Antibody variants against an S-adenosylmethionine-binding protein

The target is an S-adenosylmethionine-binding protein: MGKYRLIYADPPWVYRDKANDGKRGAGHKYPVMTVNDICRLPVWELADQDSCLLAMWWVPTQPAEALKVLDMWGFRLMTMKGFTWFKTNRRKGNAAIGMGHMTRANSEDCLFAVRGRLPERLDASICQHITAPRMEHSAKPSQIRDLLVQLLGDVPRLELFARQRVEGWNAWGNECDCSIELKGKGA

The starting antibody Fv, with VH and VL each numbered sequentially: VH: QVQLVQSGAEVKKPGSSVKVSCKASGGTLKYRFISWVRQAPGQGLEYLGWILFVLGVTKYNEKFKGRVTITADKSTSTAYMELSSLRSEDTAVYYCARTTDTLSPTYLELEYWGQGTMVTVSS VL: DVVMTQSPLSLPVTLGQPASISCRSSQSVYSVFGFSALYWFQQRPGQSPRRLIYKASNRDSGVPDRFSGSGSGTDFTLKISRVEAEDVGVYYCMQDRDGDATFGQGTKLEIK

Structure prediction before any mutation:
Amino acid sequence: MGKYRLIYADPPWVYRDKANDGKRGAGHKYPVMTVNDICRLPVWELADQDSCLLAMWWVPTQPAEALKVLDMWGFRLMTMKGFTWFKTNRRKGNAAIGMGHMTRANSEDCLFAVRGRLPERLDASICQHITAPRMEHSAKPSQIRDLLVQLLGDVPRLELFARQRVEGWNAWGNECDCSIELKGKGA
Amino acid sequence: QVQLVQSGAEVKKPGSSVKVSCKASGGTLKYRFISWVRQAPGQGLEYLGWILFVLGVTKYNEKFKGRVTITADKSTSTAYMELSSLRSEDTAVYYCARTTDTLSPTYLELEYWGQGTMVTVSS
Amino acid sequence: DVVMTQSPLSLPVTLGQPASISCRSSQSVYSVFGFSALYWFQQRPGQSPRRLIYKASNRDSGVPDRFSGSGSGTDFTLKISRVEAEDVGVYYCMQDRDGDATFGQGTKLEIK
């Protein structure tokens, strides 16, 4: 069994409503996981029982759903803002402004949660706020993986919902050549 | 070898409660669902709810929500199902069942079953 | 929510002959994880249910190869290629796609 000390996840939080007939552009061909589907991943078996840090992206319109996933995965929340990504426009470097709710959206948050004891921090200089340009296909900033390794060191680590394999990380996701398999995944 | 051993038969009066135990051996319950299913005499199988053992998270069939409580005792590897406000139609065999011992997206799966506990509700 | 409908509800079969049991769900039970969350159980007289087939078509360990499951989406079939005396009992399909189990009504298999 894999015993991971660090798990990094970007779940495909469902953005569905009646206004768009339940359809999305280029992504309609691929199934969208519900919160219950996300909860079914056996993360509690993958996480080291003595200590595991979870770094998970979440959306502010679904905070209860994020907390439900933590509960089902067996993690206790440390903070909803482990990293905060301040999005910039690639051309100008200014704030990348999207649609929002009453105010315009320009950031995303990655929560920290823990199983077992809190991991020892190896680098005390790493700040919460990350300024980085937004990229295609809603990709998260690639430096997050390196920062997590700087925080925890060269520990067994897994990326869930990965889009690609990255050296030093085991991976599971619909869009990558997975390094681990979960039984019953679309083989 | 996984075994689920349930408590013995019970005879209860209407309005009372019953608590059925399900003790596991030969495997781990740590990250497994324990589900409860009942079968009235001559009838089919009816799902009651589940508990994710180590975490204590539960879900109940809405038909029984408010009357069924599912709990777990990690120290004895035992799950419990308590049904309150018993009625004559609650007369049934009550089964516990659990998920598979594999690294998979966790569904109920009901691979392993207990021997059943007959609960008779009569006045 | 999901209704599981079995047919037939009573199935008398001559020893050595094939048997086929149908199960239909009111909604697709296909999982985003690439399988149908559909299972077949056998309950012999006086015994607990025993799982025969998981994820529509996979036999559990120790289940004779005369049992096979097939189907996808909403329509599923359990087949017994040659019925033996020990196969007497009630057969149930079940789905657990959304985290709640729903059983079919059961099919009683009897030897003529």

All structures and outcomes here are computed rather than measured, with each effect judged by how a structure prediction model scores one interface against another.

The first variant changes VL valine 32 to isoleucine and is predicted to diminish binding sharply. This CDR-L1 valine rests against target Pro31, Met33 and Asp37. Isoleucine adds just one carbon, yet the antibody can no longer be placed with confidence, which suggests little spare room here. The starting design remains the running best.

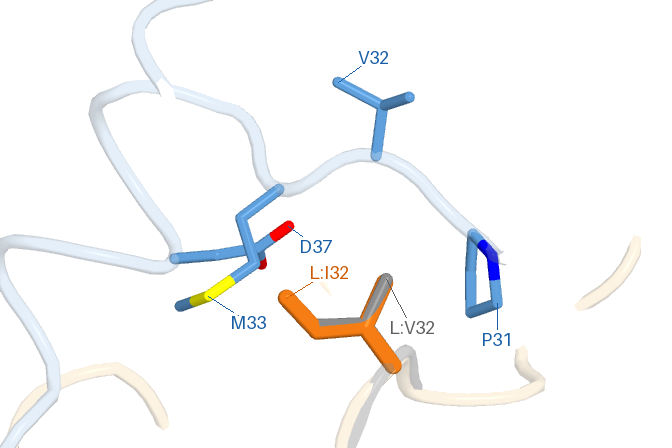
VL valine 32 to isoleucine, with the old side chain gray, the new one orange, and target Pro31, Met33 and Asp37 blue. Each close-up shows one of several predicted models, with close polar atoms joined by dashes; a bond that most other predictions lack is treated as absent in the text.

Changing VH threonine 106 to tyrosine, in CDR-H3, is predicted to boost binding. Threonine touches target Trp44 and shares a main-chain hydrogen bond with target Arg40. Tyrosine keeps that bond, adds another from its backbone to Arg40, and trades the Trp44 contact for packing against target Arg40 and Pro42. Closer engagement of the arginine may explain the gain. This variant becomes the running best.

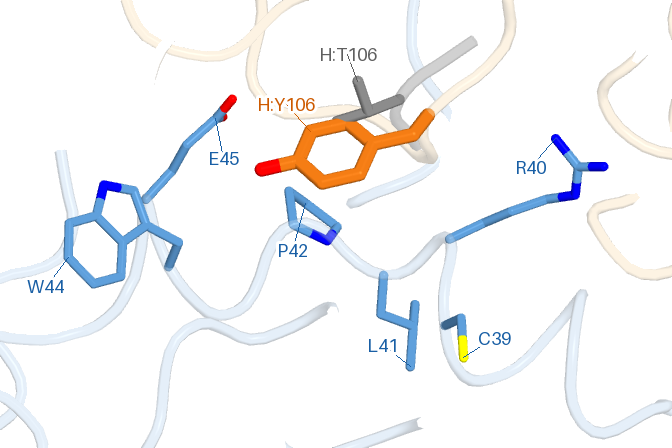
VH threonine 106 to tyrosine, beside target Arg40, Pro42 and Trp44.

The next variant combines VH tyrosine 106 to threonine, VL phenylalanine 35 to methionine and VL aspartate 96 to glutamate. It is far inferior by the score and yields no reliable pose. Besides undoing the tyrosine's gain, it removes a CDR-L1 ring from target Ala187 and lengthens a CDR-L3 acid that only grazes target Arg40. The blame cannot be divided among the edits, and none is kept.

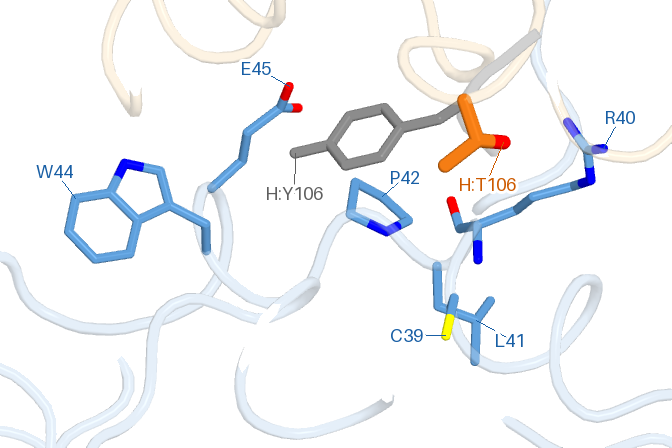
VH tyrosine 106 to threonine, with target Arg40, Pro42 and Trp44.

VH serine 104 to aspartate is predicted to diminish binding greatly. The CDR-H3 serine merely brushes target Arg40, Pro42 and Leu182 through Gly184, but with aspartate the model finds no convincing complex. A larger, charged group may be hard to accommodate so near this surface, even with an arginine close by. Serine stays.

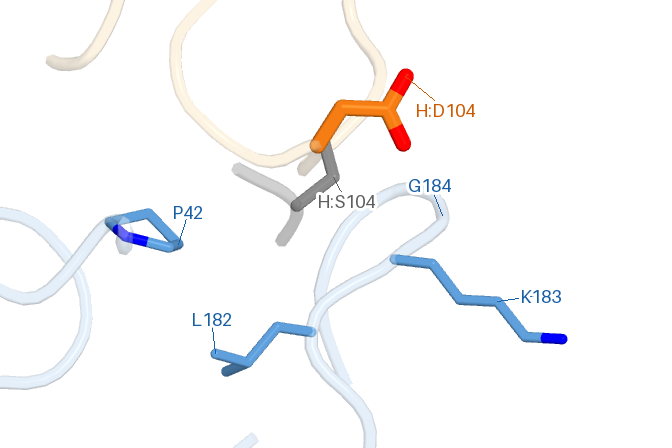
VH serine 104 to aspartate, near target Pro42, Leu182, Lys183 and Gly184.

Together, VH arginine 32 to lysine, VH valine 54 to isoleucine and VH tyrosine 106 to glutamate are much inferior by the score. In the running best, the CDR-H1 arginine forms a salt bridge with target Glu45, the CDR-H2 valine touches target Trp44, and the tyrosine engages target Arg40 and Pro42. The variant has no dependable pose to compare. Lysine keeps the charge but has less reach than arginine, which could matter, though any of the edits might be responsible. All are dropped.

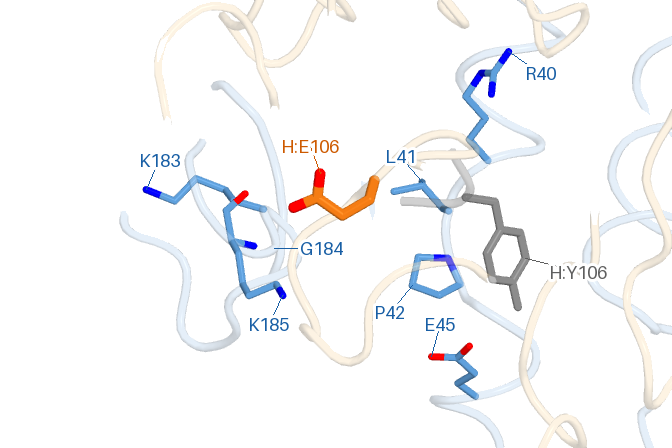
VH tyrosine 106 to glutamate, with target Arg40, Pro42, Glu45 and Lys183.

Changing VL phenylalanine 33 to lysine is predicted to diminish binding severely. The CDR-L1 ring lies against target Met33, Asp37, Arg40, Leu41 and Trp172, whereas lysine leaves the antibody's placement uncertain. Much of this patch is nonpolar, so it probably suits a broad aromatic face better than a flexible, charged chain. The phenylalanine is retained.

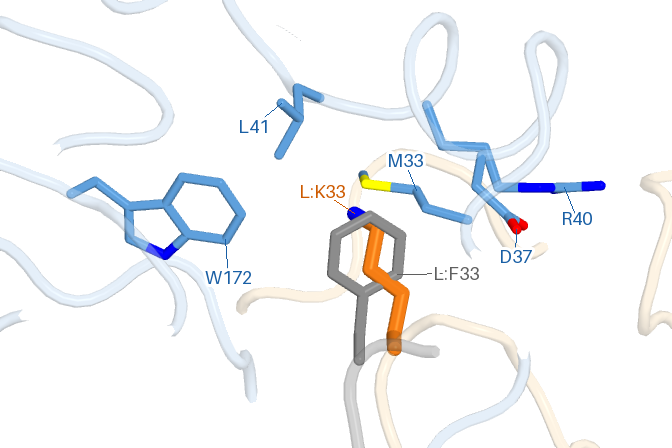
VL phenylalanine 33 to lysine, among target Met33, Asp37, Arg40, Leu41 and Trp172.

With VL valine 32 to leucine, the design is far inferior by the score. Valine's contacts with target Met33 and Asp37 give way to a complex too uncertain to interpret. Leucine and isoleucine branch differently but fare alike, pointing to their extra bulk as the likelier problem. The running best is unchanged.

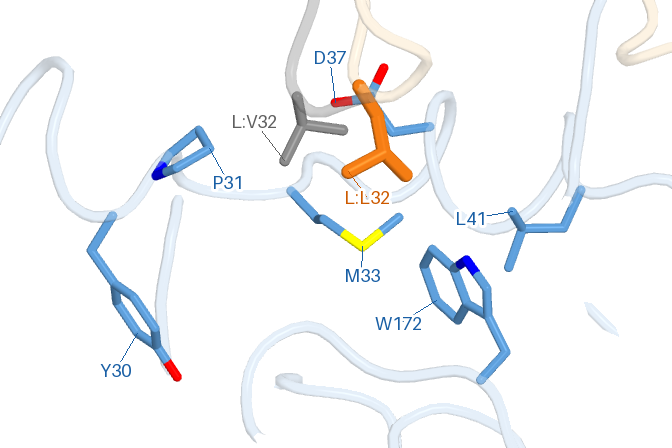
VL valine 32 to leucine, near target Pro31, Met33 and Asp37.

VH tyrosine 106 to arginine is superior by the score. Arginine preserves the backbone hydrogen bonds and packing with target Arg40, gives up target Pro42, and reaches the backbone of target Met72 with a new hydrogen bond. Elsewhere, VL Asp98 loses its backbone bond to target Arg40. A long side chain tipped with hydrogen-bond donors suits an exposed carbonyl, and this extra reach plausibly outweighs the losses. The arginine variant is now the running best.

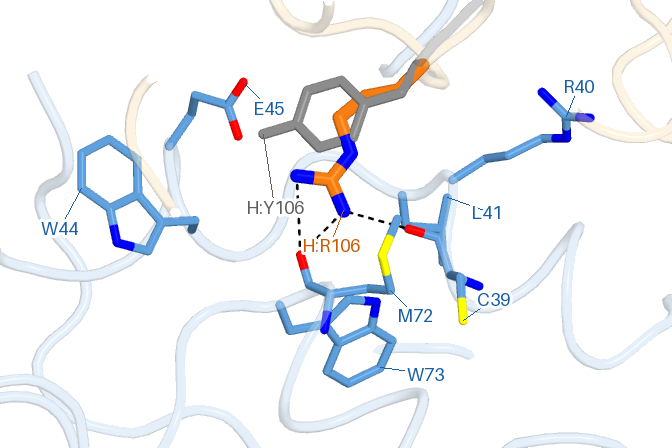
VH tyrosine 106 to arginine, with target Arg40, Trp44 and Met72.

A variant joining VH valine 57 to lysine, VH arginine 106 to glycine and VH glutamate 111 to alanine is predicted to boost binding. In CDR-H2, valine's contact with target Met72 is replaced by a lysine that lies against target Asp71 and forms a salt bridge with it. Glycine retains only the main-chain bond to target Arg40, and alanine, in CDR-H3, gives up a salt bridge to target Lys185.

The surrounding contacts adjust too. VH Tyr31 picks up target Lys3 and Gln49, and VH Phe33 meets target Trp44 as VH Val54 leaves it. VL Phe33 loses target Asp37, and VL Lys55 loses a hydrogen bond to the backbone of target Lys185. The new salt bridge or glycine's flexibility could be helping, but no edit is tested alone. All three are carried forward in the new running best.

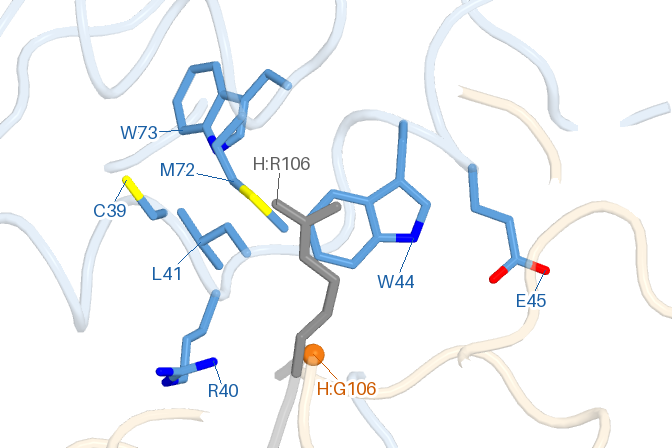
VH arginine 106 to glycine, beside target Arg40, Trp44 and Met72.

Combining VH threonine 102 to glycine, VH tyrosine 107 to leucine and VL valine 32 to leucine gives a design much inferior by the score. The CDR-H3 threonine contacts target Lys183, the tyrosine lies against target Arg40, and the valine meets target Met33 and Asp37. No trustworthy pose emerges after the edits. The VL leucine, already damaging alone, may be enough to explain this, so little is learned about the VH edits. The set is discarded.

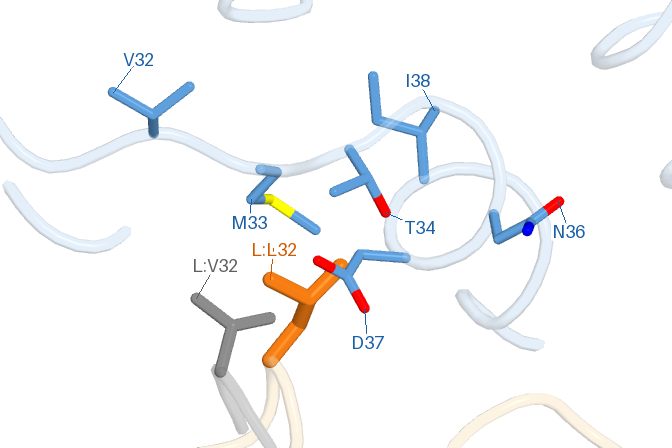
VL valine 32 to leucine, with target Met33, Thr34 and Asp37.

VH leucine 52 to methionine, in CDR-H2, is predicted to diminish binding strongly. Leucine sits against target Trp44, while methionine leaves the complex poorly defined. Both are hydrophobic and similar in size, so the tryptophan may favor leucine's branched, less flexible shape, although the contacts alone do not settle this. Leucine is kept.

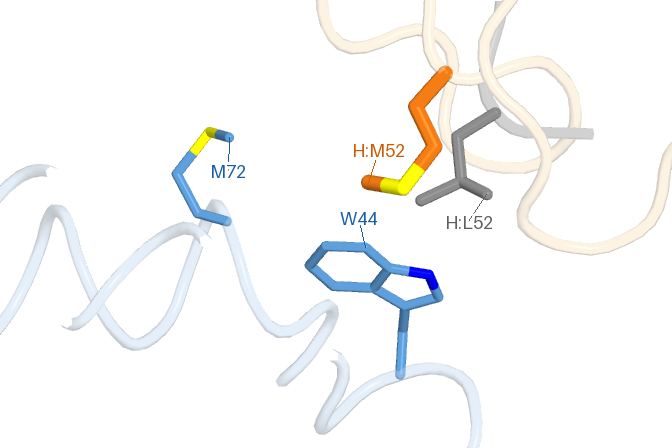
VH leucine 52 to methionine, next to target Trp44 and Met72.

Another variant carries VH glycine 106 to glutamate, VL valine 32 to methionine and VL phenylalanine 35 to glutamine. By the score, it is far inferior. The original residues supply the main-chain bond to target Arg40, packing against target Met33 and Asp37, and contact with target Gly184, respectively. Their replacements cannot be placed reliably. The result fits the apparent size limit at VL position 32, but the other edits may contribute, and none is adopted.

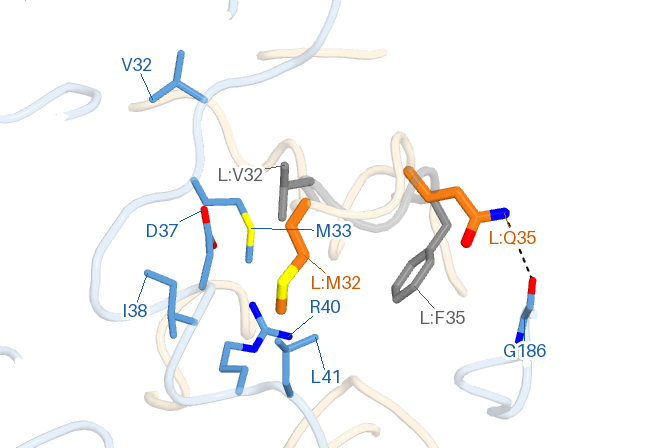
VL valine 32 to methionine and VL phenylalanine 35 to glutamine, with target Met33, Asp37, Arg40 and Gly186.

In CDR-L3, VL glycine 99 to tryptophan is predicted to diminish binding substantially. Glycine hardly reaches target Arg40, whereas tryptophan presses against target Cys39 and Met72. However, the antibody shifts, separating VH Tyr31 from target Lys3, VH Trp50 from target Met72, and VH Leu103 from target Leu46. The large ring seems to gain local contact at the expense of the wider fit, and glycine stays.

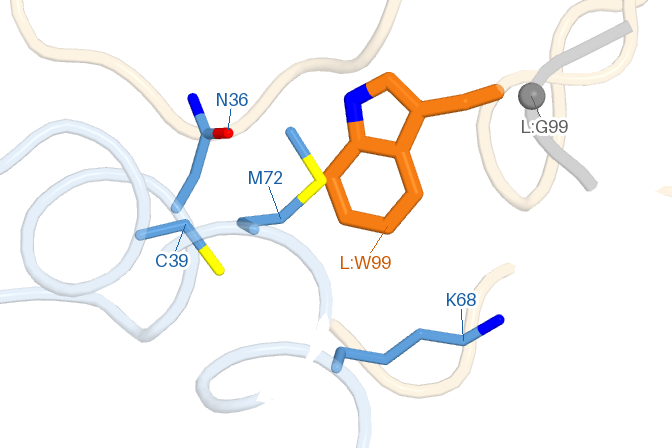
VL glycine 99 to tryptophan, near target Asn36, Cys39, Lys68 and Met72.

Changing VH leucine 55 to valine leaves the design far inferior by the score. This CDR-H2 leucine spans target Trp44 and Gly74, and the valine variant has no well-supported pose. The shorter side chain probably cannot cover the same surface, so the running best keeps leucine.

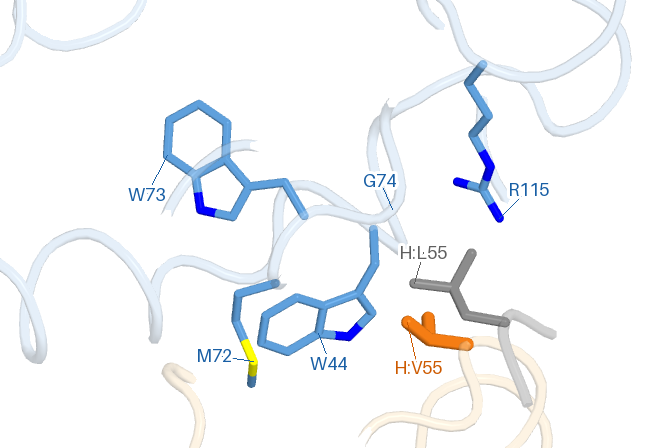
VH leucine 55 to valine, with target Trp44, Gly74 and Arg115.

VH proline 105 to glycine is predicted to diminish binding by a wide margin. Proline rests on target Leu182, while glycine only skims target Arg40. VL Asp96 gains a backbone hydrogen bond to that arginine, but VH Tyr31 loses target Lys3 and Gln49, and VH Leu103 loses target Leu46. Proline likely both supplies nonpolar surface and holds CDR-H3 in shape. The edit is not kept.

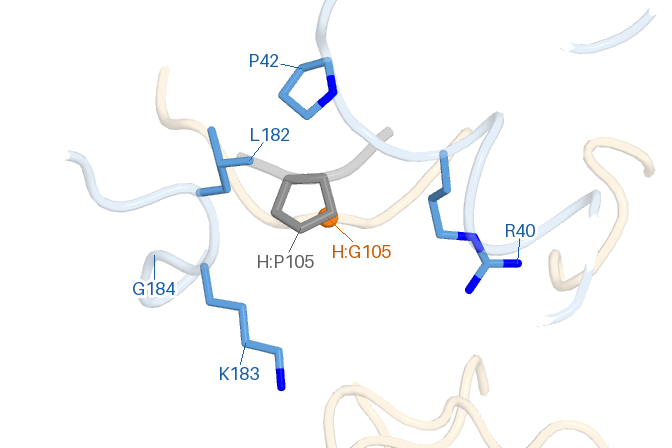
VH proline 105 to glycine, beside target Arg40, Pro42 and Leu182.

The best design overall is far superior to the start by the score and has a confidently predicted interface. Its net edits are VH valine 57 to lysine, VH threonine 106 to glycine and VH glutamate 111 to alanine.

Its sequence is: VH: QVQLVQSGAEVKKPGSSVKVSCKASGGTLKYRFISWVRQAPGQGLEYLGWILFVLGKTKYNEKFKGRVTITADKSTSTAYMELSSLRSEDTAVYYCARTTDTLSPGYLELAYWGQGTMVTVSS VL: DVVMTQSPLSLPVTLGQPASISCRSSQSVYSVFGFSALYWFQQRPGQSPRRLIYKASNRDSGVPDRFSGSGSGTDFTLKISRVEAEDVGVYYCMQDRDGDATFGQGTKLEIK

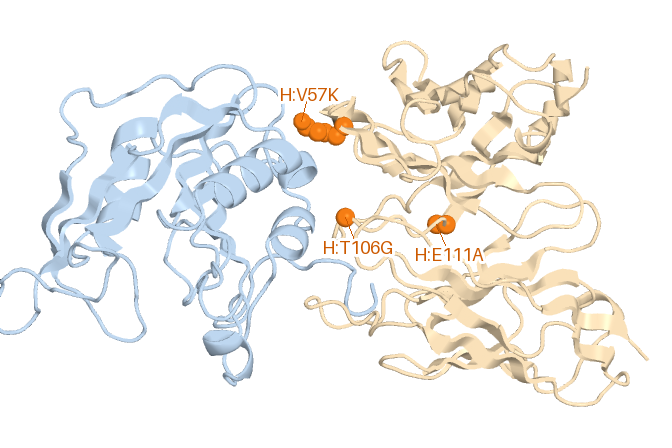
The final complex, with the target pale blue, the binder pale orange and the side chains that differ from the start as orange spheres.

The predictions favor a binder that covers this target's nonpolar patches with closely fitted side chains. Leucines at VH 52 and 55 suit target Trp44, while VH Phe33 and Trp50 cover target Met72. VH Leu103 and Pro105 meet target Leu182. In CDR-L1, the preference is for a compact valine at VL 32 against target Met33 and Asp37, and an aromatic ring at VL 33 against target Leu41 and Trp172.

Around that packing, the favored design pairs VH Arg32 with target Glu45 and VH Lys57 with target Asp71, although neither salt bridge is tested alone. It holds target Arg40 through backbone hydrogen bonds from VH 106 and VL 97 and 98. VH 106 accepts varied side chains: arginine ranks above tyrosine and tyrosine above threonine, and glycine serves alongside its companion edits.

The predictions argue against extra bulk at VL 32 or 99, lysine at VL 33, aspartate at VH 104, methionine at VH 52, a shorter side chain at VH 55, and glycine in place of VH Pro105. Against this target, even an edit that preserves hydrophobicity can be costly in predicted binding when it changes the side chain's shape.